The starting design was an antibody Fv, a pair of heavy and light variable domains, modelled against the catalytic subunit of a bacterial molybdopterin synthase.

Target sequence: MGEKDSFRSGTKEKGGKMDLSKMIQTVKQHPRYPKMGMIASHLGVVRETSLKGGTVTGIEIEFDEDAIKRIISNTKQKPGIVEVMIETSSGRLNVGDDIMAVVVGGDTREHVFPALIEAVDMIKREGASKSEIRN

Starting design: VH: QVQLQESGAGLVKPSETLSLTCGVAGGSINNYYWSWIRQPPGKGLEWIGEIDFRRQTNYNPSLKSRVTISVDTSKSQFSLKLSSVTAADTAVYYCARLGSYPEAGGALLYWGQGTLVTVSS VL: DIQMTQSPSILSASVGDRVTITCRASQSIDKFLAWYQQKPGKAPTLVIYDASNLHSGVPSRFSGTESGTEFTLTISSLQPDDFATYYCQQSLDYPFTFGQGTKLEIK

Backbone model:
């Protein structure tokens, strides 16, 4: 975790493994945690391409930190959302490595699940550039 | 035990920028919510704003975007800048840390001693 | 903004009295309400959080209650150390506003 600022001002070292349990514990310590009725999470991982068993081995991905900050802010403004936490791995990632983790805490599932889905979609659409590594 | 200490110039000229720093000892600055509060002499408390562990800020609209709160991790400090000050900004300024659930949740749990800043020619 | 209105502004009382201080929110704030004590020349200190939870180290003669949008801080038997100014603060929505304060003085 770089650090941050850092996870921040430097390229975050891609470890391929995020600590989702720690992210959830951080959300549970939120000053307004009593307003949460649930916490939901998304862990994106590198999967094999359509040529399963072939020579495809990973991805090269870069996340835009400013876009991620906007997505957090926008998601937190949605009805019933109390906290949003996003971690990402930029760089070269192998099949099975963790790409990003998104955790959303809020009052009800009718608010939290749509917010989580939209946040993930926005990250993929606006927050990242990706290319596959093939033979 | 967490200890907070404000520092900065006690006299600021009108139209200039008030700048204060809160030093944090006995705890990690990267884990909590950190706030600034002020109190004009003889008057009540006014919440200025807060910064969270991801450097996201929320400010009192009454201060009309004159406020910037920031963190310096390497010095274990967070700071307040208030631009374009007038005599109305004369106050004792406090830094504080919010509680974390389950203890003292949304309340201001640890406070600095406060520092008087006077805005005068 | 959520407005917090305290009453009375000044309360005169004697050691041993039971005193109450009231704070009314302009809209529902659930239980997201704190009470602080401030002595002259000193920073505020936390007394009650979440409307009714006594902060660690605060004497048990202090208590907090809520009914709708009205919150009450009670001191069951006033001691010399309790003469101070008391503030409520809501923490539901930004900005996290304080009441105007209640000065508790010796009669």

The Fv sat over a target loop made of His30, Pro31 and Arg32 (numbering is sequential along each chain, with no antibody scheme). Heavy Tyr33 lay against the histidine and proline, while heavy Glu50, light Tyr94 and light Phe96 met the arginine. CDR-H3 and the light chain covered the neighbouring helical residues, including target Pro34 and Lys35, and CDR-H2 reached a strand at target Glu83 and Val84.

All structures and effects on binding here were computed by a predictive model, and none was measured. Each mutant was built on and compared with the best design so far, called the template.

## Heavy Arg54 to isoleucine

Heavy p.Arg54Ile gave a poorer predicted binder and was set aside. In CDR-H2, the arginine had formed a salt bridge with target Glu83 and a hydrogen bond to the backbone of target Val84, despite lying near the positive charge of target Lys76. An isoleucine side chain can make neither bond, so losing the polar link to the strand was a plausible cause. The mutant could not be placed reliably, leaving its own contacts unknown.

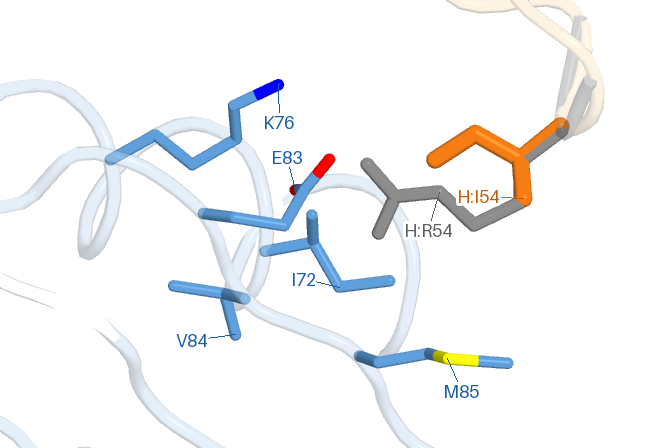
Heavy p.Arg54Ile laid onto the template's pose, with the old side chain in gray, the new one in orange and target residues, including Lys76, Glu83 and Val84, in blue. Throughout, dashed lines are the polar contacts of just the one model drawn; a bond that most other predictions lack is treated as absent in the text.

## Heavy Glu50 to tryptophan

The swap heavy p.Glu50Trp was predicted to destabilize the complex, and the template stayed as it was. This CDR-H2 glutamate had paired with target Arg32. Tryptophan removed the negative charge and added a bulky ring system, either of which might have disturbed the fit around the arginine. No dependable pose emerged to distinguish the two.

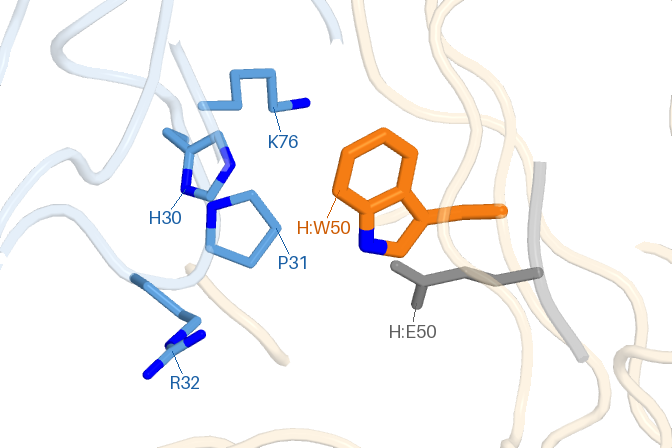
Heavy p.Glu50Trp with target His30, Pro31, Arg32 and Lys76.

## Heavy Tyr101 to asparagine

With heavy p.Tyr101Asn, the design came out behind in the prediction and was dropped. The CDR-H3 tyrosine had rested against target Gln29, Tyr33 and Pro34, with a hydrogen bond between its backbone and that of Gln29. Asparagine is smaller and more polar, and probably could not replace the ring's broad surface, although the mutant's placement was too uncertain to tell.

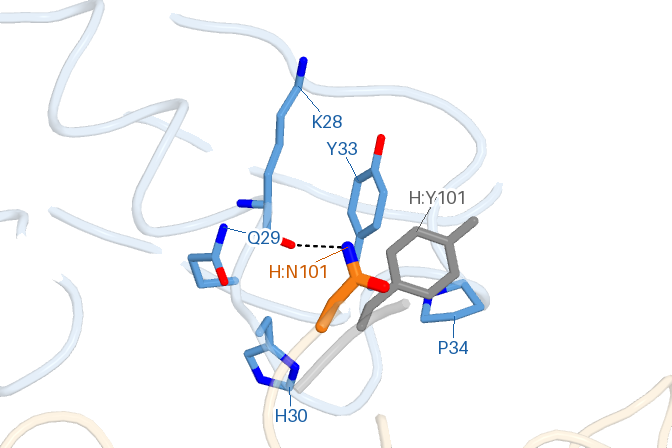
Heavy p.Tyr101Asn near target Gln29, Tyr33 and Pro34.

## Heavy Phe53 to tryptophan

Heavy p.Phe53Trp was predicted to be helpful, and this mutant became the template. Before and after the swap, the CDR-H2 side chain leaned on Thr26 in a target helix. The larger indole may have covered that surface more fully, but the unchanged contact did not itself explain the gain.

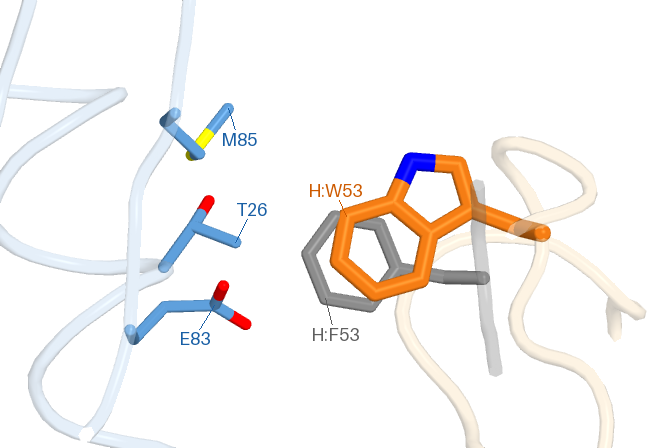
Heavy p.Phe53Trp beside target Thr26, Glu83 and Met85.

## Light Lys31 to isoleucine

The prediction treated light p.Lys31Ile as harmless, about level with the template, and it was not kept. The CDR-L1 lysine had no consistent partner, whereas isoleucine made a nonpolar contact with target Pro34. Elsewhere, heavy Tyr101 gained contact with target Pro31, but heavy Tyr33 lost its hydrogen bond to target His30, and heavy Gln56 let go of target Lys69 and Ile72. The gains and losses may have cancelled.

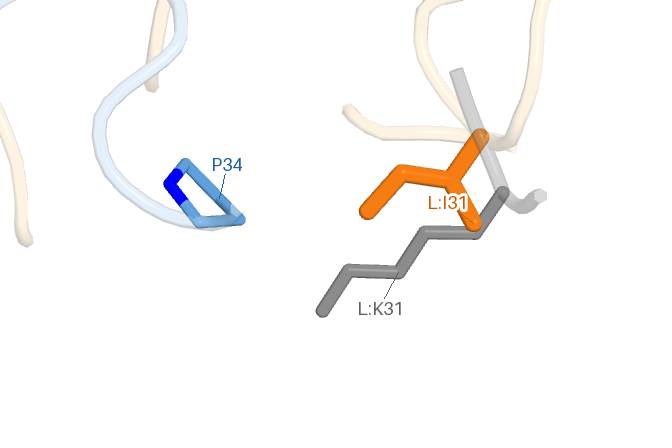
Light p.Lys31Ile next to target Pro34.

## Heavy Gln56 to tyrosine

Heavy p.Gln56Tyr was predicted to be tolerated, with no clear change, so the template kept its glutamine. That CDR-H2 residue touched Ile72 in a target helix and donated a hydrogen bond to the backbone of target Lys69. Tyrosine lay against both residues without the bond, apparently an even exchange of polar contact for packing.

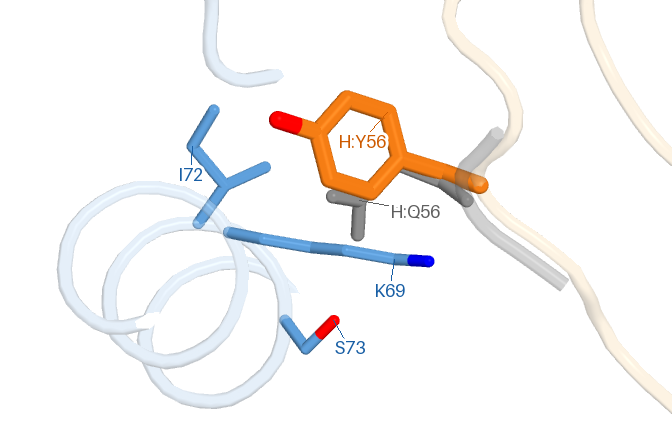
Heavy p.Gln56Tyr alongside target Lys69, Ile72 and Ser73.

## Heavy Tyr101 to glycine

The heavy p.Tyr101Gly mutant was a far poorer predicted binder and was discarded. Glycine left no side chain to cover target Gln29, Tyr33 and Pro34, and the model found no trustworthy pose. It could in principle have kept the backbone bond to Gln29, but it also makes loops more flexible. Together with the milder loss for asparagine, this suggested that CDR-H3 relied on the ring for packing and perhaps for shape.

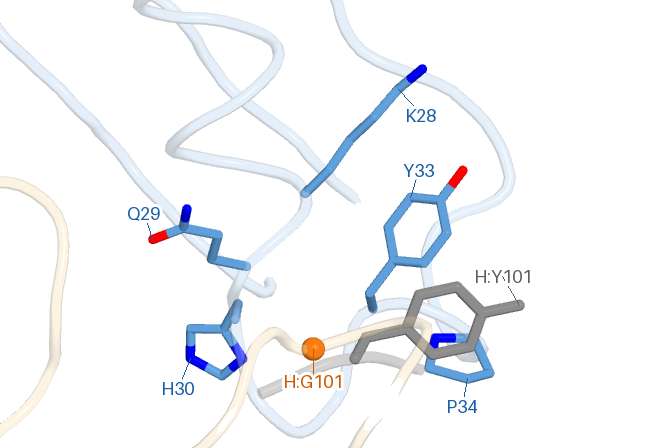
Heavy p.Tyr101Gly with target Gln29, His30, Tyr33 and Pro34.

## Light Leu92 to aspartate

Light p.Leu92Asp was predicted to stabilize the complex and joined heavy Trp53 in the template. In CDR-L3, leucine had simply rested against target Lys35. Aspartate formed a salt bridge with that lysine, and its backbone accepted a hydrogen bond from it. A negative partner seemed to suit the lysine's charged tip better than a hydrocarbon did.

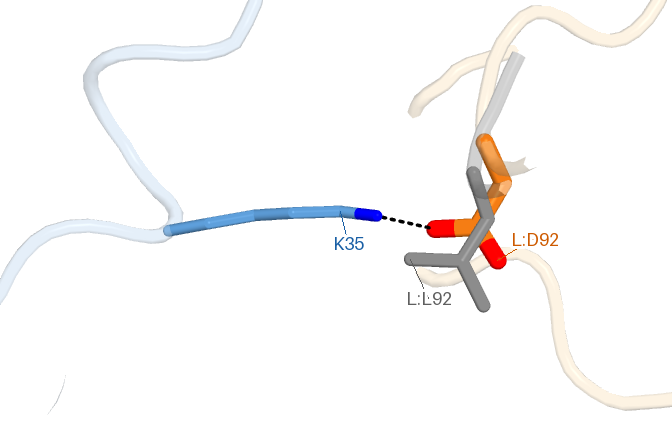
Light p.Leu92Asp beside target Lys35.

## Heavy Gln56 and light Phe32 together

Combining heavy p.Gln56Tyr with light p.Phe32Gln was predicted to be very damaging, and neither was kept. The tyrosine again traded a hydrogen bond for packing on target Lys69 and Ile72. In CDR-L1, phenylalanine had covered target Arg32, Pro34 and Lys35, but glutamine only grazed the first two. A backbone bond gained between heavy Gly106 and target Pro31 did not compensate. Since the heavy swap alone had been neutral on the previous template, the missing phenyl ring was the likelier cause.

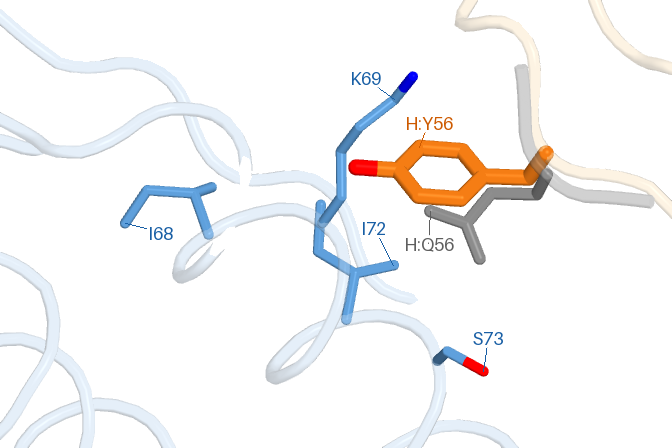
Heavy p.Gln56Tyr, one swap of the pair, with target Ile68, Lys69, Ile72 and Ser73.

## Heavy Arg54 to tyrosine

Heavy p.Arg54Tyr came out far behind in the prediction, leaving the template unchanged. Tyrosine settled against the helical target residues Ile72 and Lys76, giving up arginine's bonds to target Glu83 and Val84. The whole pose shifted: heavy Tyr33 lost its hydrogen bond to target Glu83, and heavy Gln56 lost its hold on the helix.

Contacts gained elsewhere, including salt bridges from heavy Glu50 to target Arg32 and heavy Asp52 to target Lys76, were not enough. In this setting, detachment from the strand appeared costly.

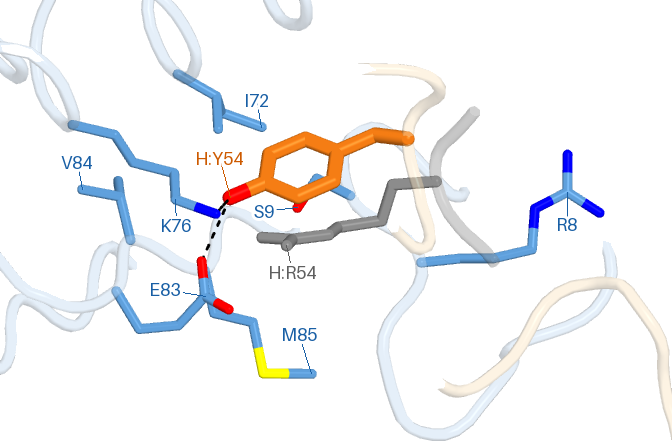
Heavy p.Arg54Tyr among target Ile72, Lys76, Glu83, Val84 and Met85.

## Heavy Pro102 to glutamine

A better predicted binder resulted from heavy p.Pro102Gln, which was carried forward. Proline had made no lasting contact from this CDR-H3 position, while glutamine formed a hydrogen bond to the backbone of target Lys28. Next door, heavy Tyr101 moved some of its packing from target Gln29 to Pro31. Proline has no hydrogen bond donor and restricts the backbone, so both the new bond and a freer loop could have contributed.

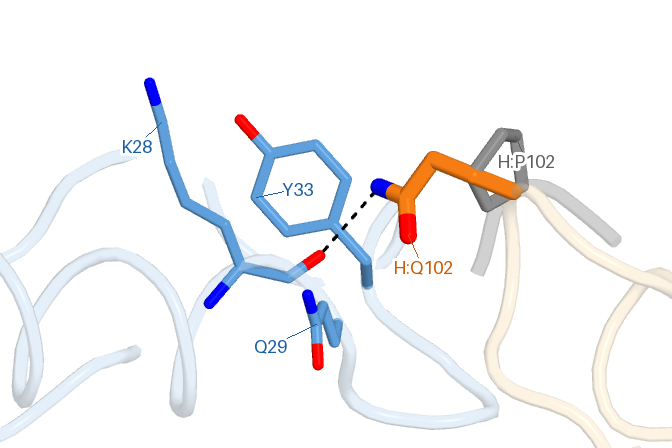
Heavy p.Pro102Gln near target Lys28, Gln29 and Tyr33.

## Heavy Asn30 and Trp53 together

The pair heavy p.Asn30Trp and heavy p.Trp53Gln was predicted to be very harmful and was rejected. In CDR-H1, tryptophan replaced an asparagine with no regular partner, yet only brushed target Lys4 and Arg8. Glutamine at position 53 barely reached target Thr26 and Glu83, where the indole had packed on Thr26. Heavy Tyr101 also lost its backbone bond to target Gln29, although heavy Glu50 and Asp52 gained salt bridges. Lost aromatic bulk at 53 may have mattered, but neither swap was tested alone.

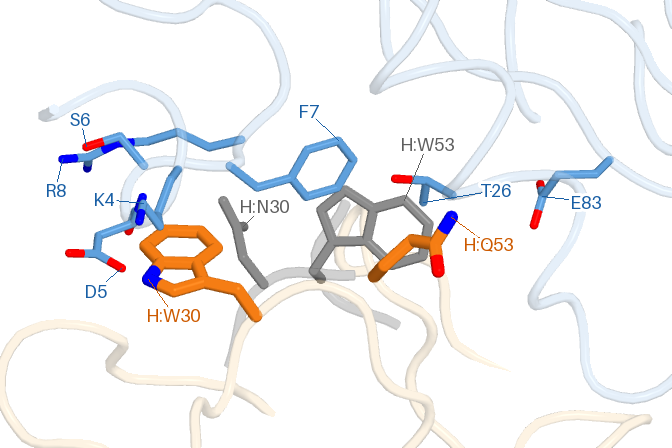
Heavy p.Asn30Trp and p.Trp53Gln with target Lys4, Arg8, Thr26 and Glu83.

## Heavy Arg54 and Arg55 together

Heavy p.Arg54Tyr with heavy p.Arg55Gly came out ahead in the prediction, and both entered the template. Arg54's bonds to target Glu83 and Val84 were lost again, but this time tyrosine lay against target Ile72 and Met85 and hydrogen-bonded to the backbone of target Ile86, keeping a link to the strand. Arg55 had only skimmed target Lys69, and glycine made no steady contact.

Target Lys76, relieved of a positive neighbour, gained a salt bridge with heavy Asp52 and a hydrogen bond with heavy Tyr33. Heavy Glu50 recovered its pairing with target Arg32, while heavy Trp53 left target Thr26.

The same tyrosine had fared badly without glycine, so a more flexible neighbour may have let the ring find its new seat. That remained an inference, because glycine was never tried alone and the template had meanwhile acquired heavy Gln102.

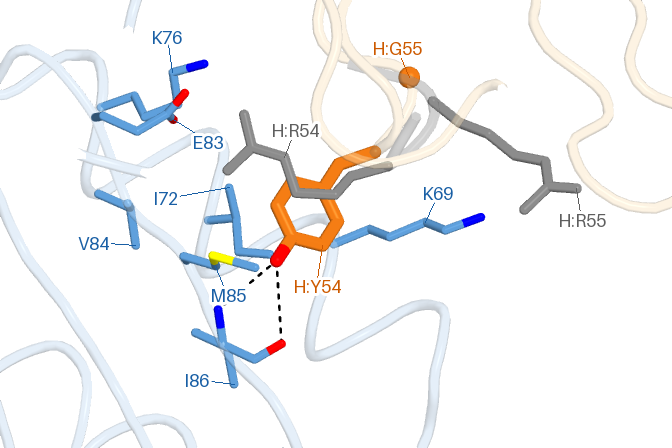
Heavy p.Arg54Tyr and p.Arg55Gly with target Lys69, Ile72, Lys76, Met85 and Ile86.

## Light Ser91 to tryptophan

Light p.Ser91Trp was predicted to destabilize the complex severely and was not retained. The small CDR-L3 serine had hardly touched target Arg32. Tryptophan pressed against target Arg32, Pro34 and Lys35, and its backbone bonded to the lysine. Heavy Tyr33 and Trp53 added packing too, but light Phe32 lost target Arg32, heavy Asn31 lost target Thr26, and heavy Gln102 lost its bond to target Lys28. The large ring may have crowded an existing fit, though the contacts alone did not explain so large a drop.

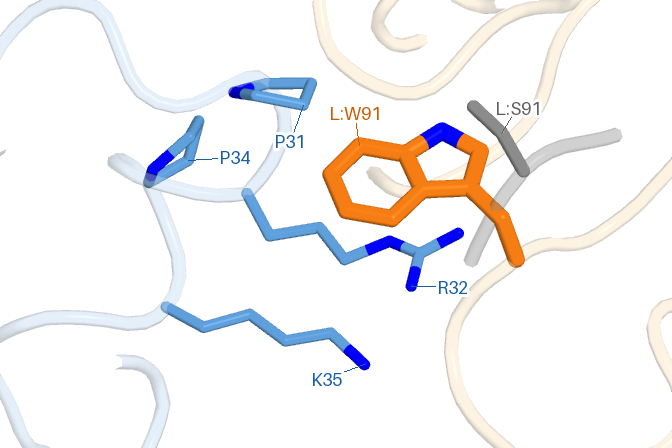
Light p.Ser91Trp beside target Pro31, Arg32, Pro34 and Lys35.

## Light Phe32 to aspartate

The swap light p.Phe32Asp produced a much poorer predicted binder, so phenylalanine stayed. Aspartate made a salt bridge with target Lys35 but gave up the ring's packing across target Arg32, Pro34 and Lys35, and extra packing by heavy Tyr33 and Trp53 did not make up for it. With light Asp92 already paired to that lysine, another acid probably added little. As the glutamine mutant had hinted, this position seemed to need a broad nonpolar face.

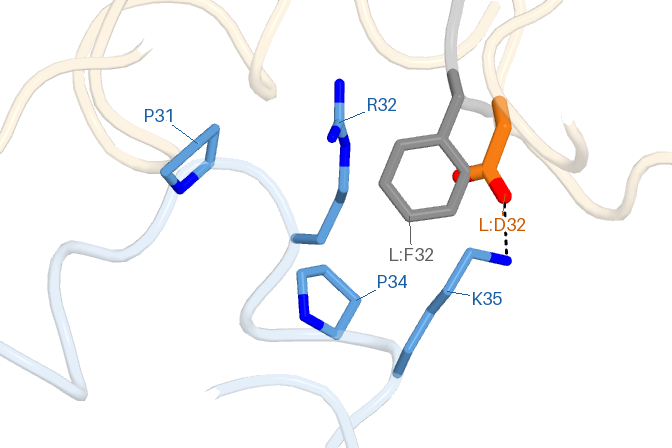
Light p.Phe32Asp with target Pro31, Arg32, Pro34 and Lys35.

## Heavy Tyr54 and light Asp92 together

Together, heavy p.Tyr54Leu and light p.Asp92Glu were predicted to be highly damaging, and the template stood. Leucine still touched target Ile72 but lost tyrosine's contact with target Met85 and its bond to the backbone of target Ile86. Glutamate preserved aspartate's interactions with target Lys35. This pointed toward the lost strand link, although a cost from the longer acid could not be excluded.

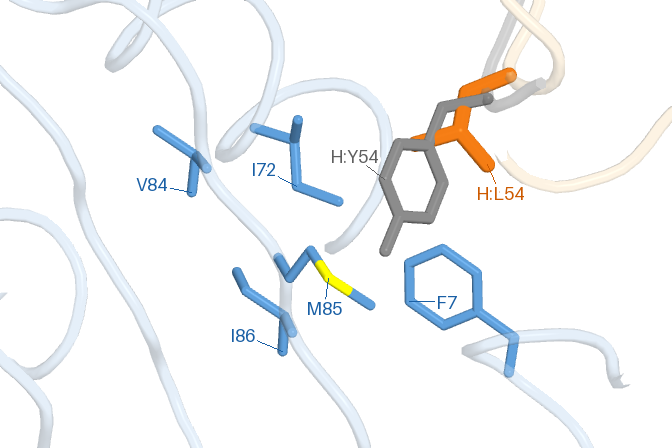
Heavy p.Tyr54Leu, one swap of the pair, near target Ile72, Val84, Met85 and Ile86.

## What the predictions favored

The best design carried heavy p.Phe53Trp, p.Arg54Tyr, p.Arg55Gly and p.Pro102Gln, plus light p.Leu92Asp. It was a far better predicted binder than the start, and its interface was modelled with confidence.

Final design: VH: QVQLQESGAGLVKPSETLSLTCGVAGGSINNYYWSWIRQPPGKGLEWIGEIDWYGQTNYNPSLKSRVTISVDTSKSQFSLKLSSVTAADTAVYYCARLGSYQEAGGALLYWGQGTLVTVSS VL: DIQMTQSPSILSASVGDRVTITCRASQSIDKFLAWYQQKPGKAPTLVIYDASNLHSGVPSRFSGTESGTEFTLTISSLQPDDFATYYCQQSDDYPFTFGQGTKLEIK

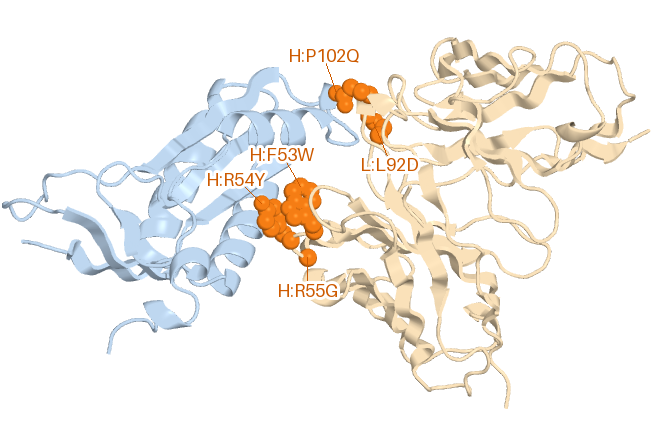
The whole final complex, with the target in pale blue, the binder in pale orange and the side chains that differ from the start as orange spheres.

Around the target stretch from His30 to Lys35, the predictions favored aromatic side chains, especially heavy Tyr101 and light Phe32, with heavy Tyr33 and light Tyr94 and Phe96 adding contacts that no swap tested. They also favored well-placed acids: heavy Glu50 facing target Arg32, and light Asp92 facing target Lys35.

At heavy 54, they preferred a side chain that hydrogen-bonded to the target strand's backbone, best supplied by tyrosine when glycine followed at 55. Tryptophan was preferred at heavy 53, as was a hydrogen-bonding glutamine at heavy 102.

The changes to avoid were replacing the central rings with small or polar residues, putting a purely aliphatic side chain at heavy 54, and introducing tryptophan at heavy 50 or light 91. Extra contacts, even salt bridges, were no guarantee of a better predicted binder when existing packing or the link to the strand was lost.